Refining a minibinder against a Helicobacter glycosyltransferase

We begin with a 66-residue minibinder, built from two helices and two strands, that has no well-defined resting place on its target. That target is a glycosyltransferase family 2 protein from Helicobacter, possibly just one domain of it.

The target: MKNATFVDSNIANNRVGIIIPIYNAEKYLEKCLDSVVNQTHTNLEILLIDDGSTDNSCQIAKEYAANDERITLILKDNAGQSSARNIGIDYFNQEYQFIPTNKEIEKLHLFKIKNLNNTKILTTKKLLAIPKIDYLIFLDSDDSWDLDCLKKCVTAMNNKNIDIVW

The starting design: MEKRLSELSEEEFEEFMEEFRRRYEEIGENEPVPFKVKGLKVITIKARSLEDEEKAIRYLYRRLKR

Predicted structure:
Amino acid sequence: MKNATFVDSNIANNRVGIIIPIYNAEKYLEKCLDSVVNQTHTNLEILLIDDGSTDNSCQIAKEYAANDERITLILKDNAGQSSARNIGIDYFNQEYQFIPTNKEIEKLHLFKIKNLNNTKILTTKKLLAIPKIDYLIFLDSDDSWDLDCLKKCVTAMNNKNIDIVW
Amino acid sequence: MEKRLSELSEEEFEEFMEEFRRRYEEIGENEPVPFKVKGLKVITIKARSLEDEEKAIRYLYRRLKR
């Protein structure tokens, strides 16, 4: 059983894993992603999961992933937001075995997941190793955060009086 | 005493989910509001729907209990 999501640590070392499901969100996605990449708490693992978008969402997600090494993009066939969130949970819970393909798409290295059909992982990293995270957060692609949001959340969690951060 | 989600029995988890559901309605949109529910350390931001958030938490609980 992996405990990365619930490990207590100081603010400077707190790694926040962020799961962002994406489906046909081209009107909102840039604002959403700008609010994440510009957070004052910088120790982030950002996981974008494109649930088979048919608009410009996937291209936007690729551009952000190509310009920020903290972003990993997963492309999958449409199966609903819960399916996308569950893939993200399994990703951070170290459930997957990654298969490098030695291919690139738009400056991103392509990986597949063993035994998970029609799913692609795109990252700037040549080796895909998932760092352990201390906190797991979900963000809808049509929402955005104030720039101090994660810093406030991490500070609050280290205060011992707070167990769930929104 | 603080408990991790994986340390809850199924009965304790259902009690946690009832309390989470009750308090979810009190949270403003796009505002992270930290709060304590059964001493669990879970980070979440208000999702588009309570149903989606509940599904994600239940999935996580089952994975951690494996």

Every structure and every effect on binding here is computed, and none is measured in a laboratory. Each round mutates the incumbent, the best design so far, and its mutations are carried forward only if the result beats it. Mutations always refer to the binder.

Round 1 tries F20Y/K41F/R48E, in the first helix, the second strand and a loop. None of the old residues has a dependable partner. Computed binding goes down. The added hydroxyl, aromatic ring and reversed charge leave the binder unplaced, so contacts cannot tell us why.

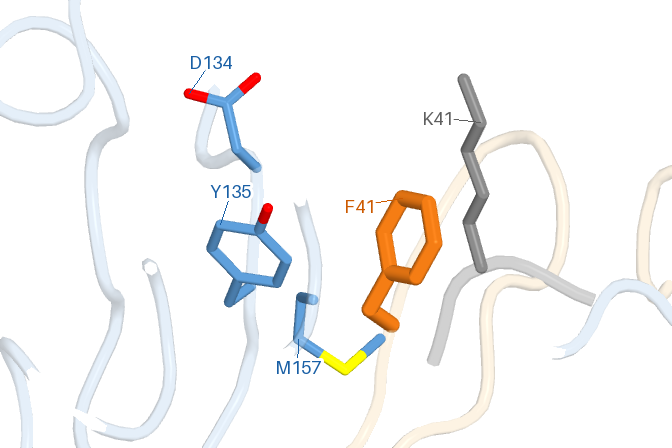
K41F near the target's Asp134, Tyr135 and Met157, with the old binder overlaid on the new pose; in close-ups the old side chain is gray, the new one orange and target residues blue. Only one of the repeated predictions is pictured each time, with dashes for its possible hydrogen bonds; a bond that most other predictions lack is treated as absent in the text.

Round 2 takes K41A alone, trimming a strand lysine with no established contact. Computed binding holds about level. Removing this long, positive side chain is not enough to settle the binder, and we keep the start.

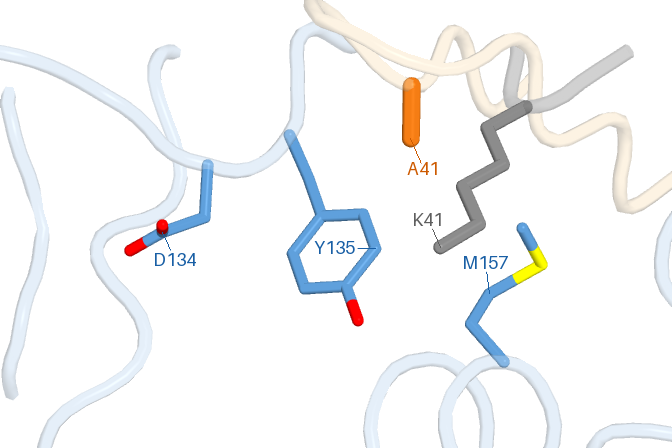
K41A beside the target's Asp134, Tyr135 and Met157, with the old binder superposed on the new pose.

Round 3, Y24E/E53R/L60N, changes both helices at positions without known partners. The set is expected to hurt. There is still no reliable pose, though replacing tyrosine and leucine with polar residues might weaken the binder's own packing.

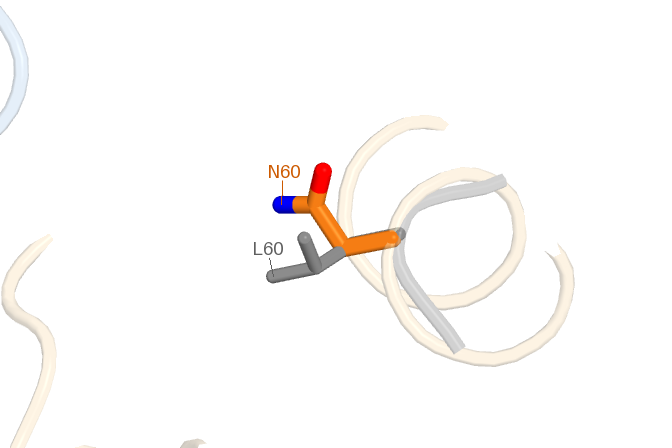
L60N with the old binder overlaid on the new pose and no target residue near enough to draw.

Round 4 brings R48L/Y59F/R63E, one mutation in a loop and two in the second helix, again with no defined contacts. Computed binding goes down. Two arginines and a hydroxyl are gone, but with the placement uncertain we cannot say which loss matters.

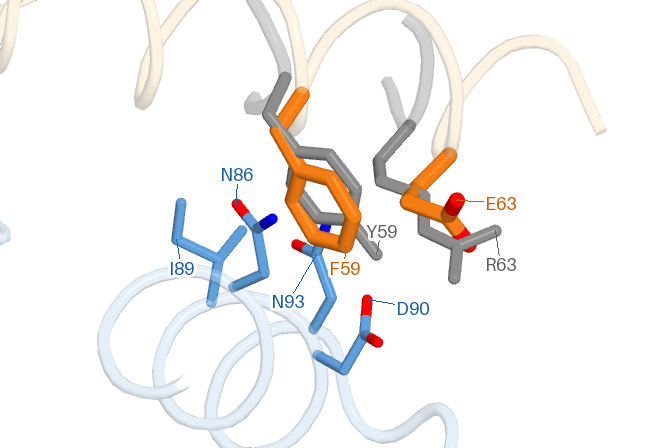
Y59F and R63E with the target's Asn86, Ile89, Asp90 and Asn93.

In round 5, P34A replaces a proline of the first strand that has no assigned partner. Computed binding is essentially unchanged, so the start stays. Alanine restores the backbone NH that proline lacks, yet that alone does not dock the binder.

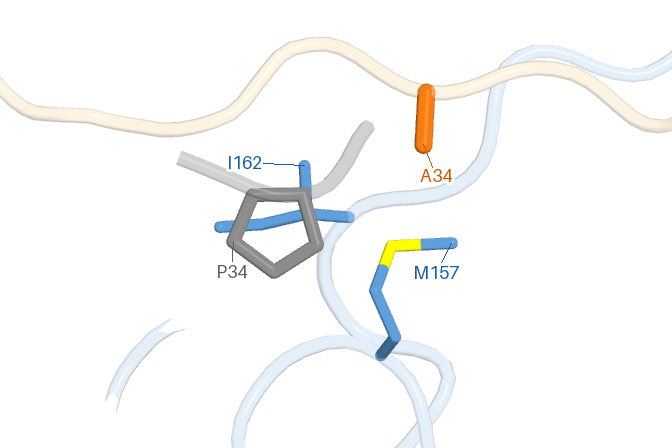
P34A near the target's Met157 and Ile162, with the old binder laid over the new pose.

Round 6 tests R4K/L40I/I45D, all at loop positions with no firm contacts. The prediction hardly moves, and the set is dropped. Even swapping a hydrophobe for an acid goes unnoticed, perhaps because there is no settled interface to disturb.

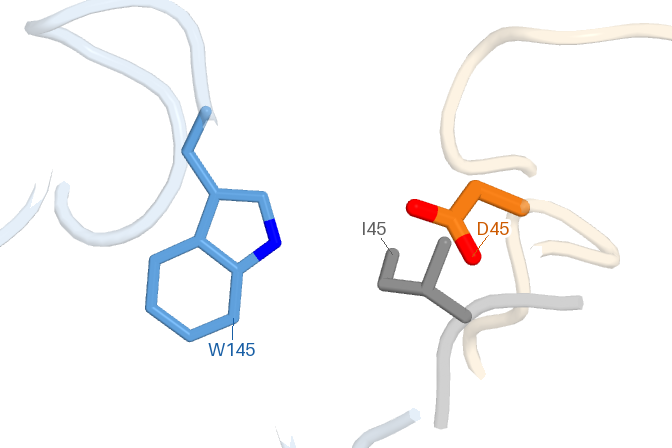
I45D near the target's Trp145, with the old binder overlaid on the new pose.

Round 7 is R63L, at an arginine late in the second helix with no reliable partner. This is expected to hurt. Leucine gives up charge and hydrogen bonding, but the binder remains unplaced, and no contact explains the decline.

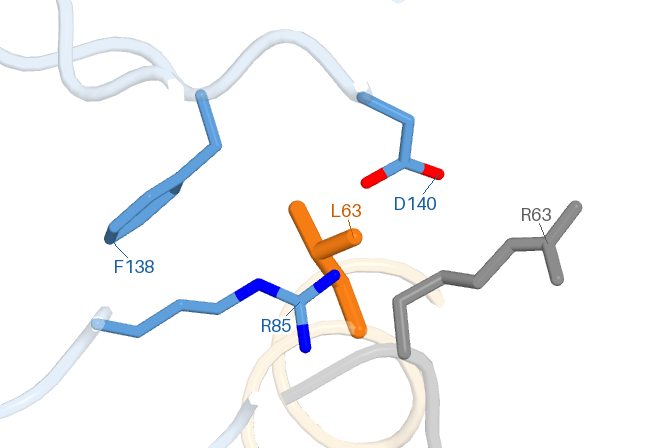
R63L with the target's Arg85, Phe138 and Asp140, the old binder superposed on the new pose.

Round 8 pairs P32F/K41A, changing a loop proline and the strand lysine, neither with a defined contact. Computed binding stays about where it was. The new ring finds no dependable home, and the start remains the incumbent.

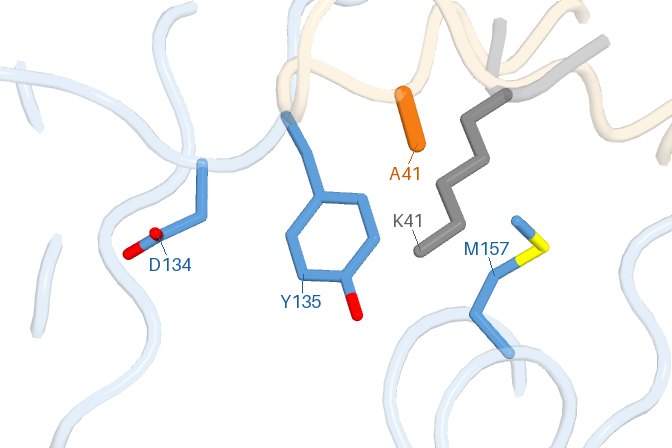
K41A near the target's Asp134, Tyr135 and Met157, with the old binder overlaid on the new pose.

Round 9 tries P32F/P34G/R48P, in and around the first strand and in the loop before the second helix. The old residues have no established contacts. Computed binding goes up sharply, and all three mutations are carried forward.

Now we have a pose. Binder Phe32 lies on the target's Cys153, Ala156 and Met157, a nonpolar helical patch well suited to an aromatic ring. Binder Gly34 makes a backbone hydrogen bond with target Ile164, while Pro48 has no steady partner. Phe32 was not enough in round 8, so it probably needs help from a freer backbone at 34, a stiffer loop at 48, or both.

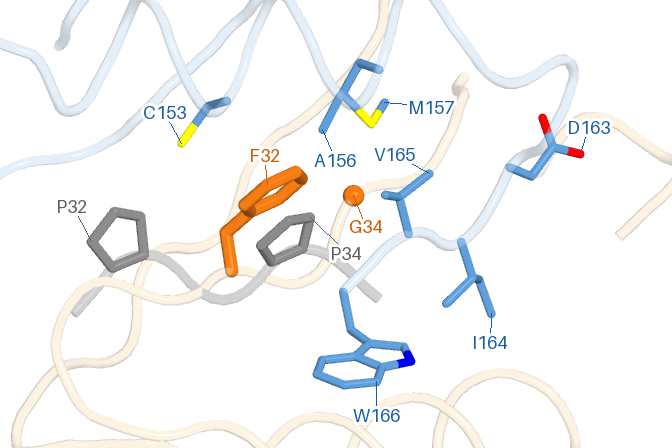
P32F and P34G with the target's Cys153, Ala156, Met157 and Asp163 through Trp166.

Round 10 is G39D/K41A/K55E. The binder's loop Gly39 has no steady contact, and its helical Lys55 only grazes target Ser82. Its Lys41 forms backbone hydrogen bonds with target Asp134 and Leu136 and rests against Tyr135 and Met157. The set is expected to help, and becomes the incumbent.

Ala41 gives up Met157 but keeps Tyr135 and the backbone pairing. Glu55 hydrogen-bonds to Ser82, and Asp39 brushes target Lys132 and Asp134. Elsewhere, binder Ile45 gains target Ile137, while binder Arg23 and Arg63 lose their packing on Ile164 and Glu95. An acid at 55 plausibly suits the nearby target Arg85 better than lysine does, but the three mutations share the credit.

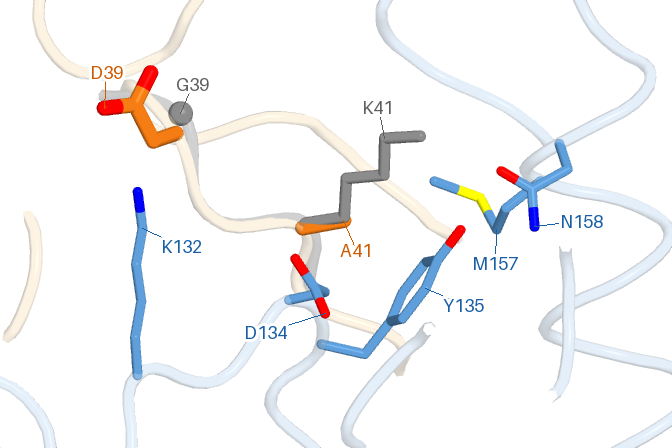
K41A and G39D with the target's Lys132, Asp134, Tyr135, Met157 and Asn158.

Round 11 tests A47G/R63Q. Binder Ala47 sits in a loop without steady target contact, and Arg63 forms a salt bridge with target Asp90. Computed binding goes up, and we keep both.

Gln63 holds Asp90 through a neutral hydrogen bond, and Gly47 has no steady partner. Binder Glu55 now bridges to target Arg85, and binder Arg23 returns to Ile164. A shorter side chain or a more flexible loop may let the second helix seat better.

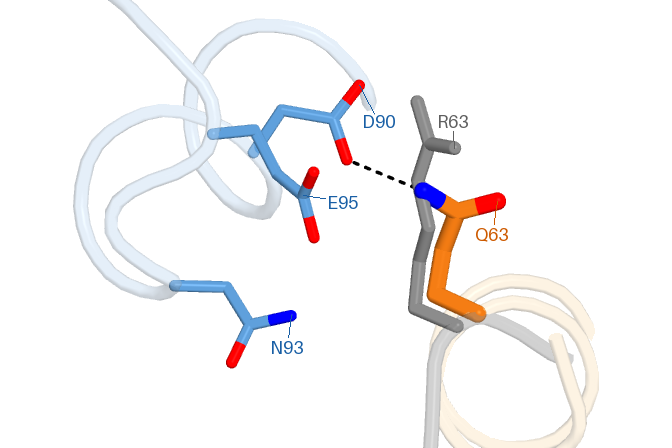
R63Q with the target's Asp90, Asn93 and Glu95.

Round 12 brings A41G/E53R/Y59H. Binder Ala41 pairs with the target strand and touches Tyr135, and Glu53 skims target Phe138. Binder Tyr59 lies against Asn86, Ile89 and Asp90, hydrogen-bonding to the last. Computed binding is about the same, so the incumbent stands.

Gly41 keeps the pairing but loses Tyr135, and His59 keeps the hydrogen bond with less packing. Arg53 reaches Phe138 and bridges to target Asp140, but brings its charge close to Arg85, whose salt bridge with binder Glu55 disappears. Gains and losses seem to cancel.

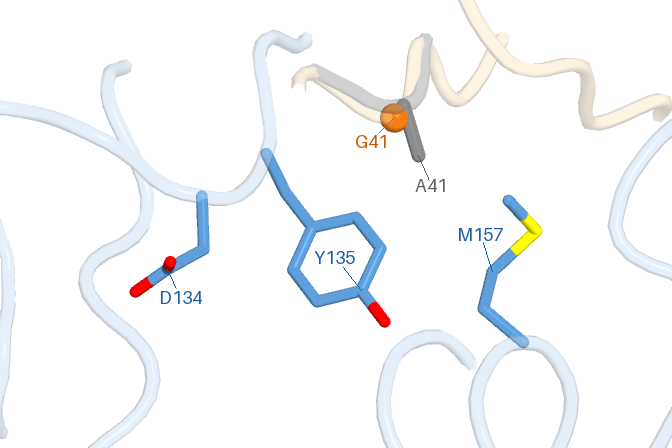
A41G with the target's Asp134, Tyr135 and Met157.

Round 13 is M1I/F32W/A41I. Binder Met1 has no steady partner, Phe32 covers the target's Cys153, Ala156 and Met157, and Ala41 lies against Tyr135. The combination is expected to hurt and is discarded.

Trp32 extends to target Lys152, Ile41 adds Met157, and Ile1 stays clear of the target. The extra contacts do not explain the decline, though two bulkier residues around Met157 may crowd the site.

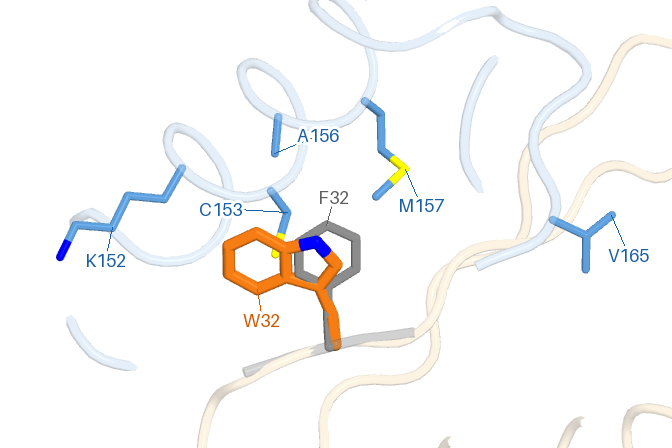
F32W with the target's Lys152, Cys153, Ala156, Met157 and Val165.

Round 14 tries G34L/K36E/D39N, along the first strand and the following loop. In the incumbent, Gly34 only brushes target Met157, Asp163 and Ile164, while Lys36 grazes Ile162 and Asp39 grazes Asp134. Computed binding goes down steeply.

Leu34 now occupies Ala156 and Met157, Glu36 also leans on Met157, and both make backbone hydrogen bonds with Ile164. Asn39 loses touch. Meanwhile binder Phe32 loses Met157 and picks up Lys152, which suggests that the newcomers push the ring off its patch.

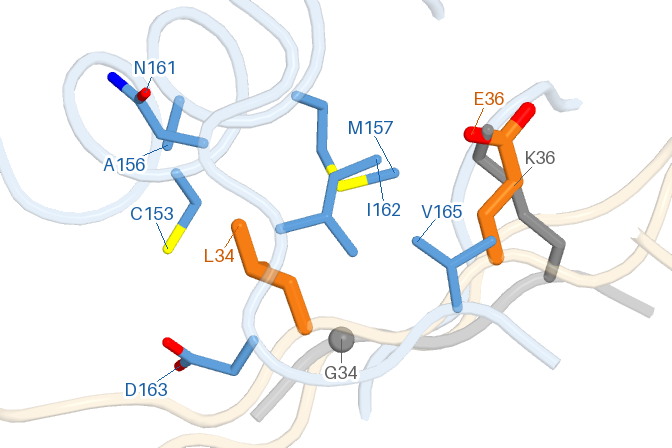
G34L and K36E with the target's Cys153, Ala156, Met157, Asn161, Ile162, Asp163 and Val165.

Round 15 makes one mutation, F32L, at the ring covering target Cys153, Ala156 and Met157. This is expected to hurt badly. Leu32 retains only Cys153, and new contacts of binder Phe16 with Trp166 and Phe35 with Ile164 do not compensate. Being hydrophobic is apparently not enough, and the patch seems to need a broad, flat side chain.

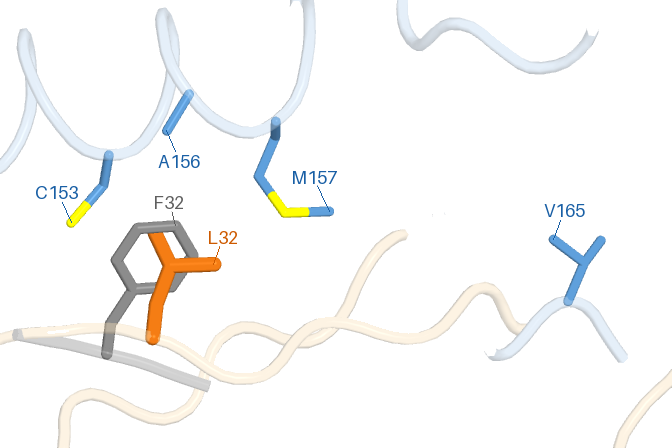
F32L with the target's Cys153, Ala156, Met157 and Val165.

Round 16 is I27L, in the loop after the first helix, where isoleucine makes no steady target contact. Computed binding goes up, and the mutation joins the incumbent. Leucine has no steady contact either, so the interface offers no explanation. Moving the branch point away from the backbone may ease the binder's own fold.

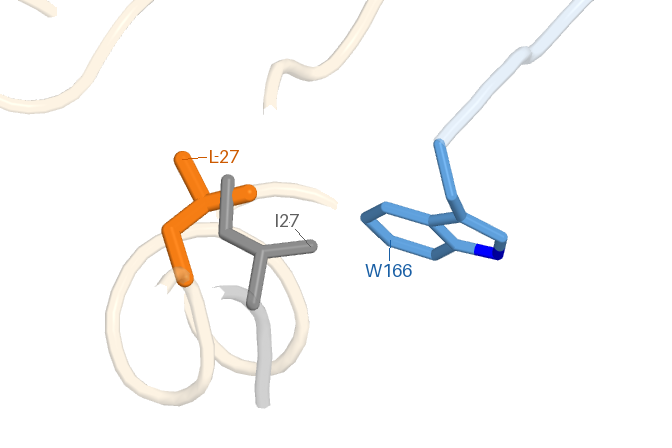
I27L with the target's Trp166.

Round 17 tests S6N/S9T/L40I, all in loops. The two binder serines have no lasting partners, while Leu40 rests on target Ile133 and Asp134. The set is expected to hurt. Ile40 keeps those contacts and adds Leu136, and Asn6 and Thr9 stay clear of the target. The cost may lie in local backbone preferences, since no contact is lost.

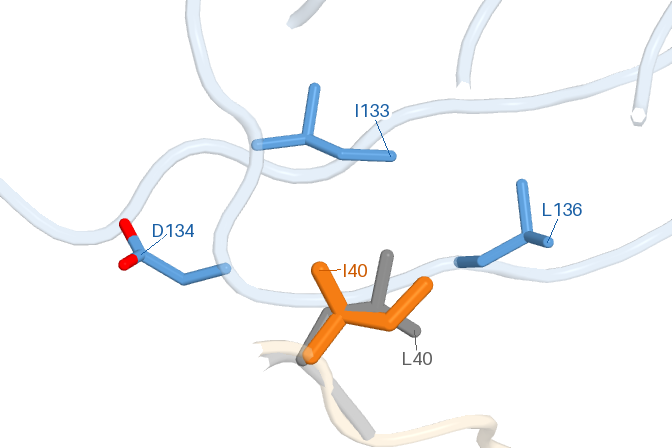
L40I with the target's Ile133, Asp134 and Leu136.

Round 18 brings F35Y/I45G/E53K. Binder Phe35 lightly touches target Met157, Asp163 and Ile164, and Glu53 skims Phe138. Binder Ile45 nestles among Ile137, Trp145 and Cys153. Computed binding goes down a long way.

Gly45 and Lys53 have no steady partners, and Tyr35 only grazes Ile164. Binder Phe32 loses Met157 and Glu55 loses Arg85, despite some new packing elsewhere. Emptying the hydrophobic site under position 45 is the likeliest cause, though that mutation is not tested alone.

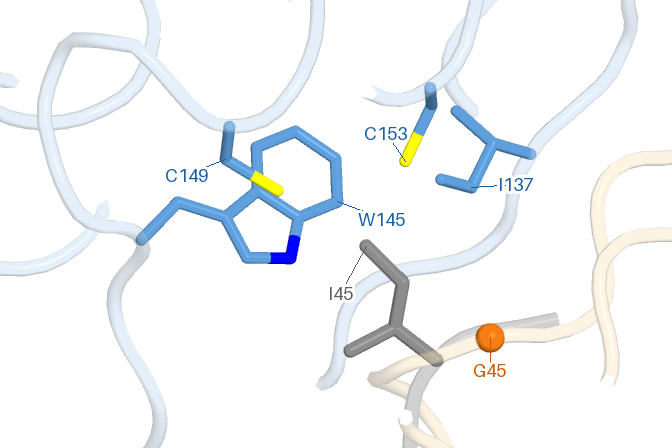
I45G with the target's Ile137, Trp145, Cys149 and Cys153.

Round 19 is F16I/R23I/E55I, across both helices. Binder Phe16 touches target Ile164, Arg23 lies on Ile164 and Trp166, and Glu55 bonds to Ser82 and Arg85. Computed binding changes little, and the incumbent stays.

Ile23 keeps Trp166, but Ile16 and Ile55 barely reach Ile164 and Ser82, and binder Asp52 also loses its salt bridge to Arg85. New contacts may offset this, including binder Glu19 against Ile164 and a hydrogen bond from binder Lys36 to the backbone of Met157.

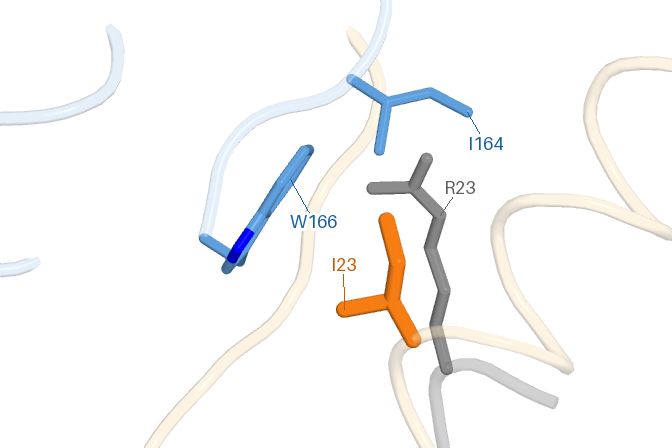
R23I with the target's Ile164 and Trp166.

The best design overall comes from round 16 and carries I27L/P32F/P34G/G39D/K41A/A47G/R48P/K55E/R63Q. Its computed binding is far above the start's, and its interface is predicted with confidence.

The final design: MEKRLSELSEEEFEEFMEEFRRRYEELGENEFVGFKVKDLAVITIKGPSLEDEEEAIRYLYRQLKR

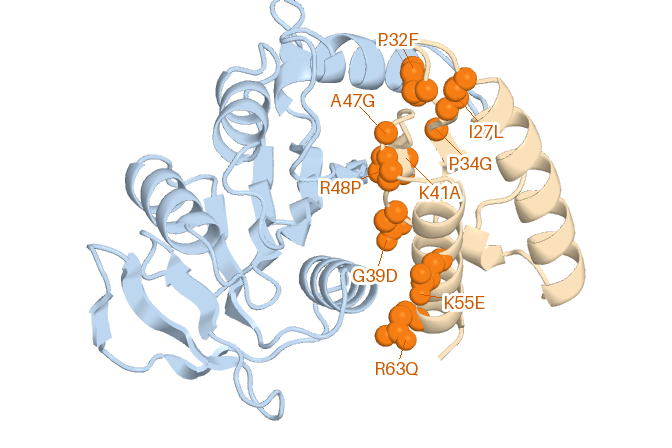
The whole final complex, with the target pale blue, the binder pale orange and side chains that differ from the start as orange spheres.

So what does this target want? The predictions favor hydrophobic anchors on either side of a paired strand. Binder Phe32 covers the target's Cys153, Ala156, Met157 and Val165, and it is the best-supported choice of side chain. Next to it, Gly34 leaves room and, in the final model, bonds to the backbone of Val165. Binder Ala41 and Ile43 pair through their backbones with target Asp134 and Leu136, and a small residue suffices at 41. Branched hydrophobes at 43 and 45 cover target Ile137 and its neighbors, while binder Phe16, Arg23 and Val33 lie over Ile164 and Trp166.

Along the second helix, the favored design is more polar. Binder Asp52 and Glu55 face target Arg85, Tyr59 and Gln63 hydrogen-bond to Asp90, and the terminal Arg66 bridges to Glu95. These contacts seem more negotiable, since sets that alter 55 or 59 come out about even.

Above all, the predictions argue against shrinking the ring at 32. Less certainly, because other mutations came along, they disfavor adding bulk around target Met157 and removing the side chain at 45. More contacts do not by themselves bring better computed binding, particularly when they displace an anchor.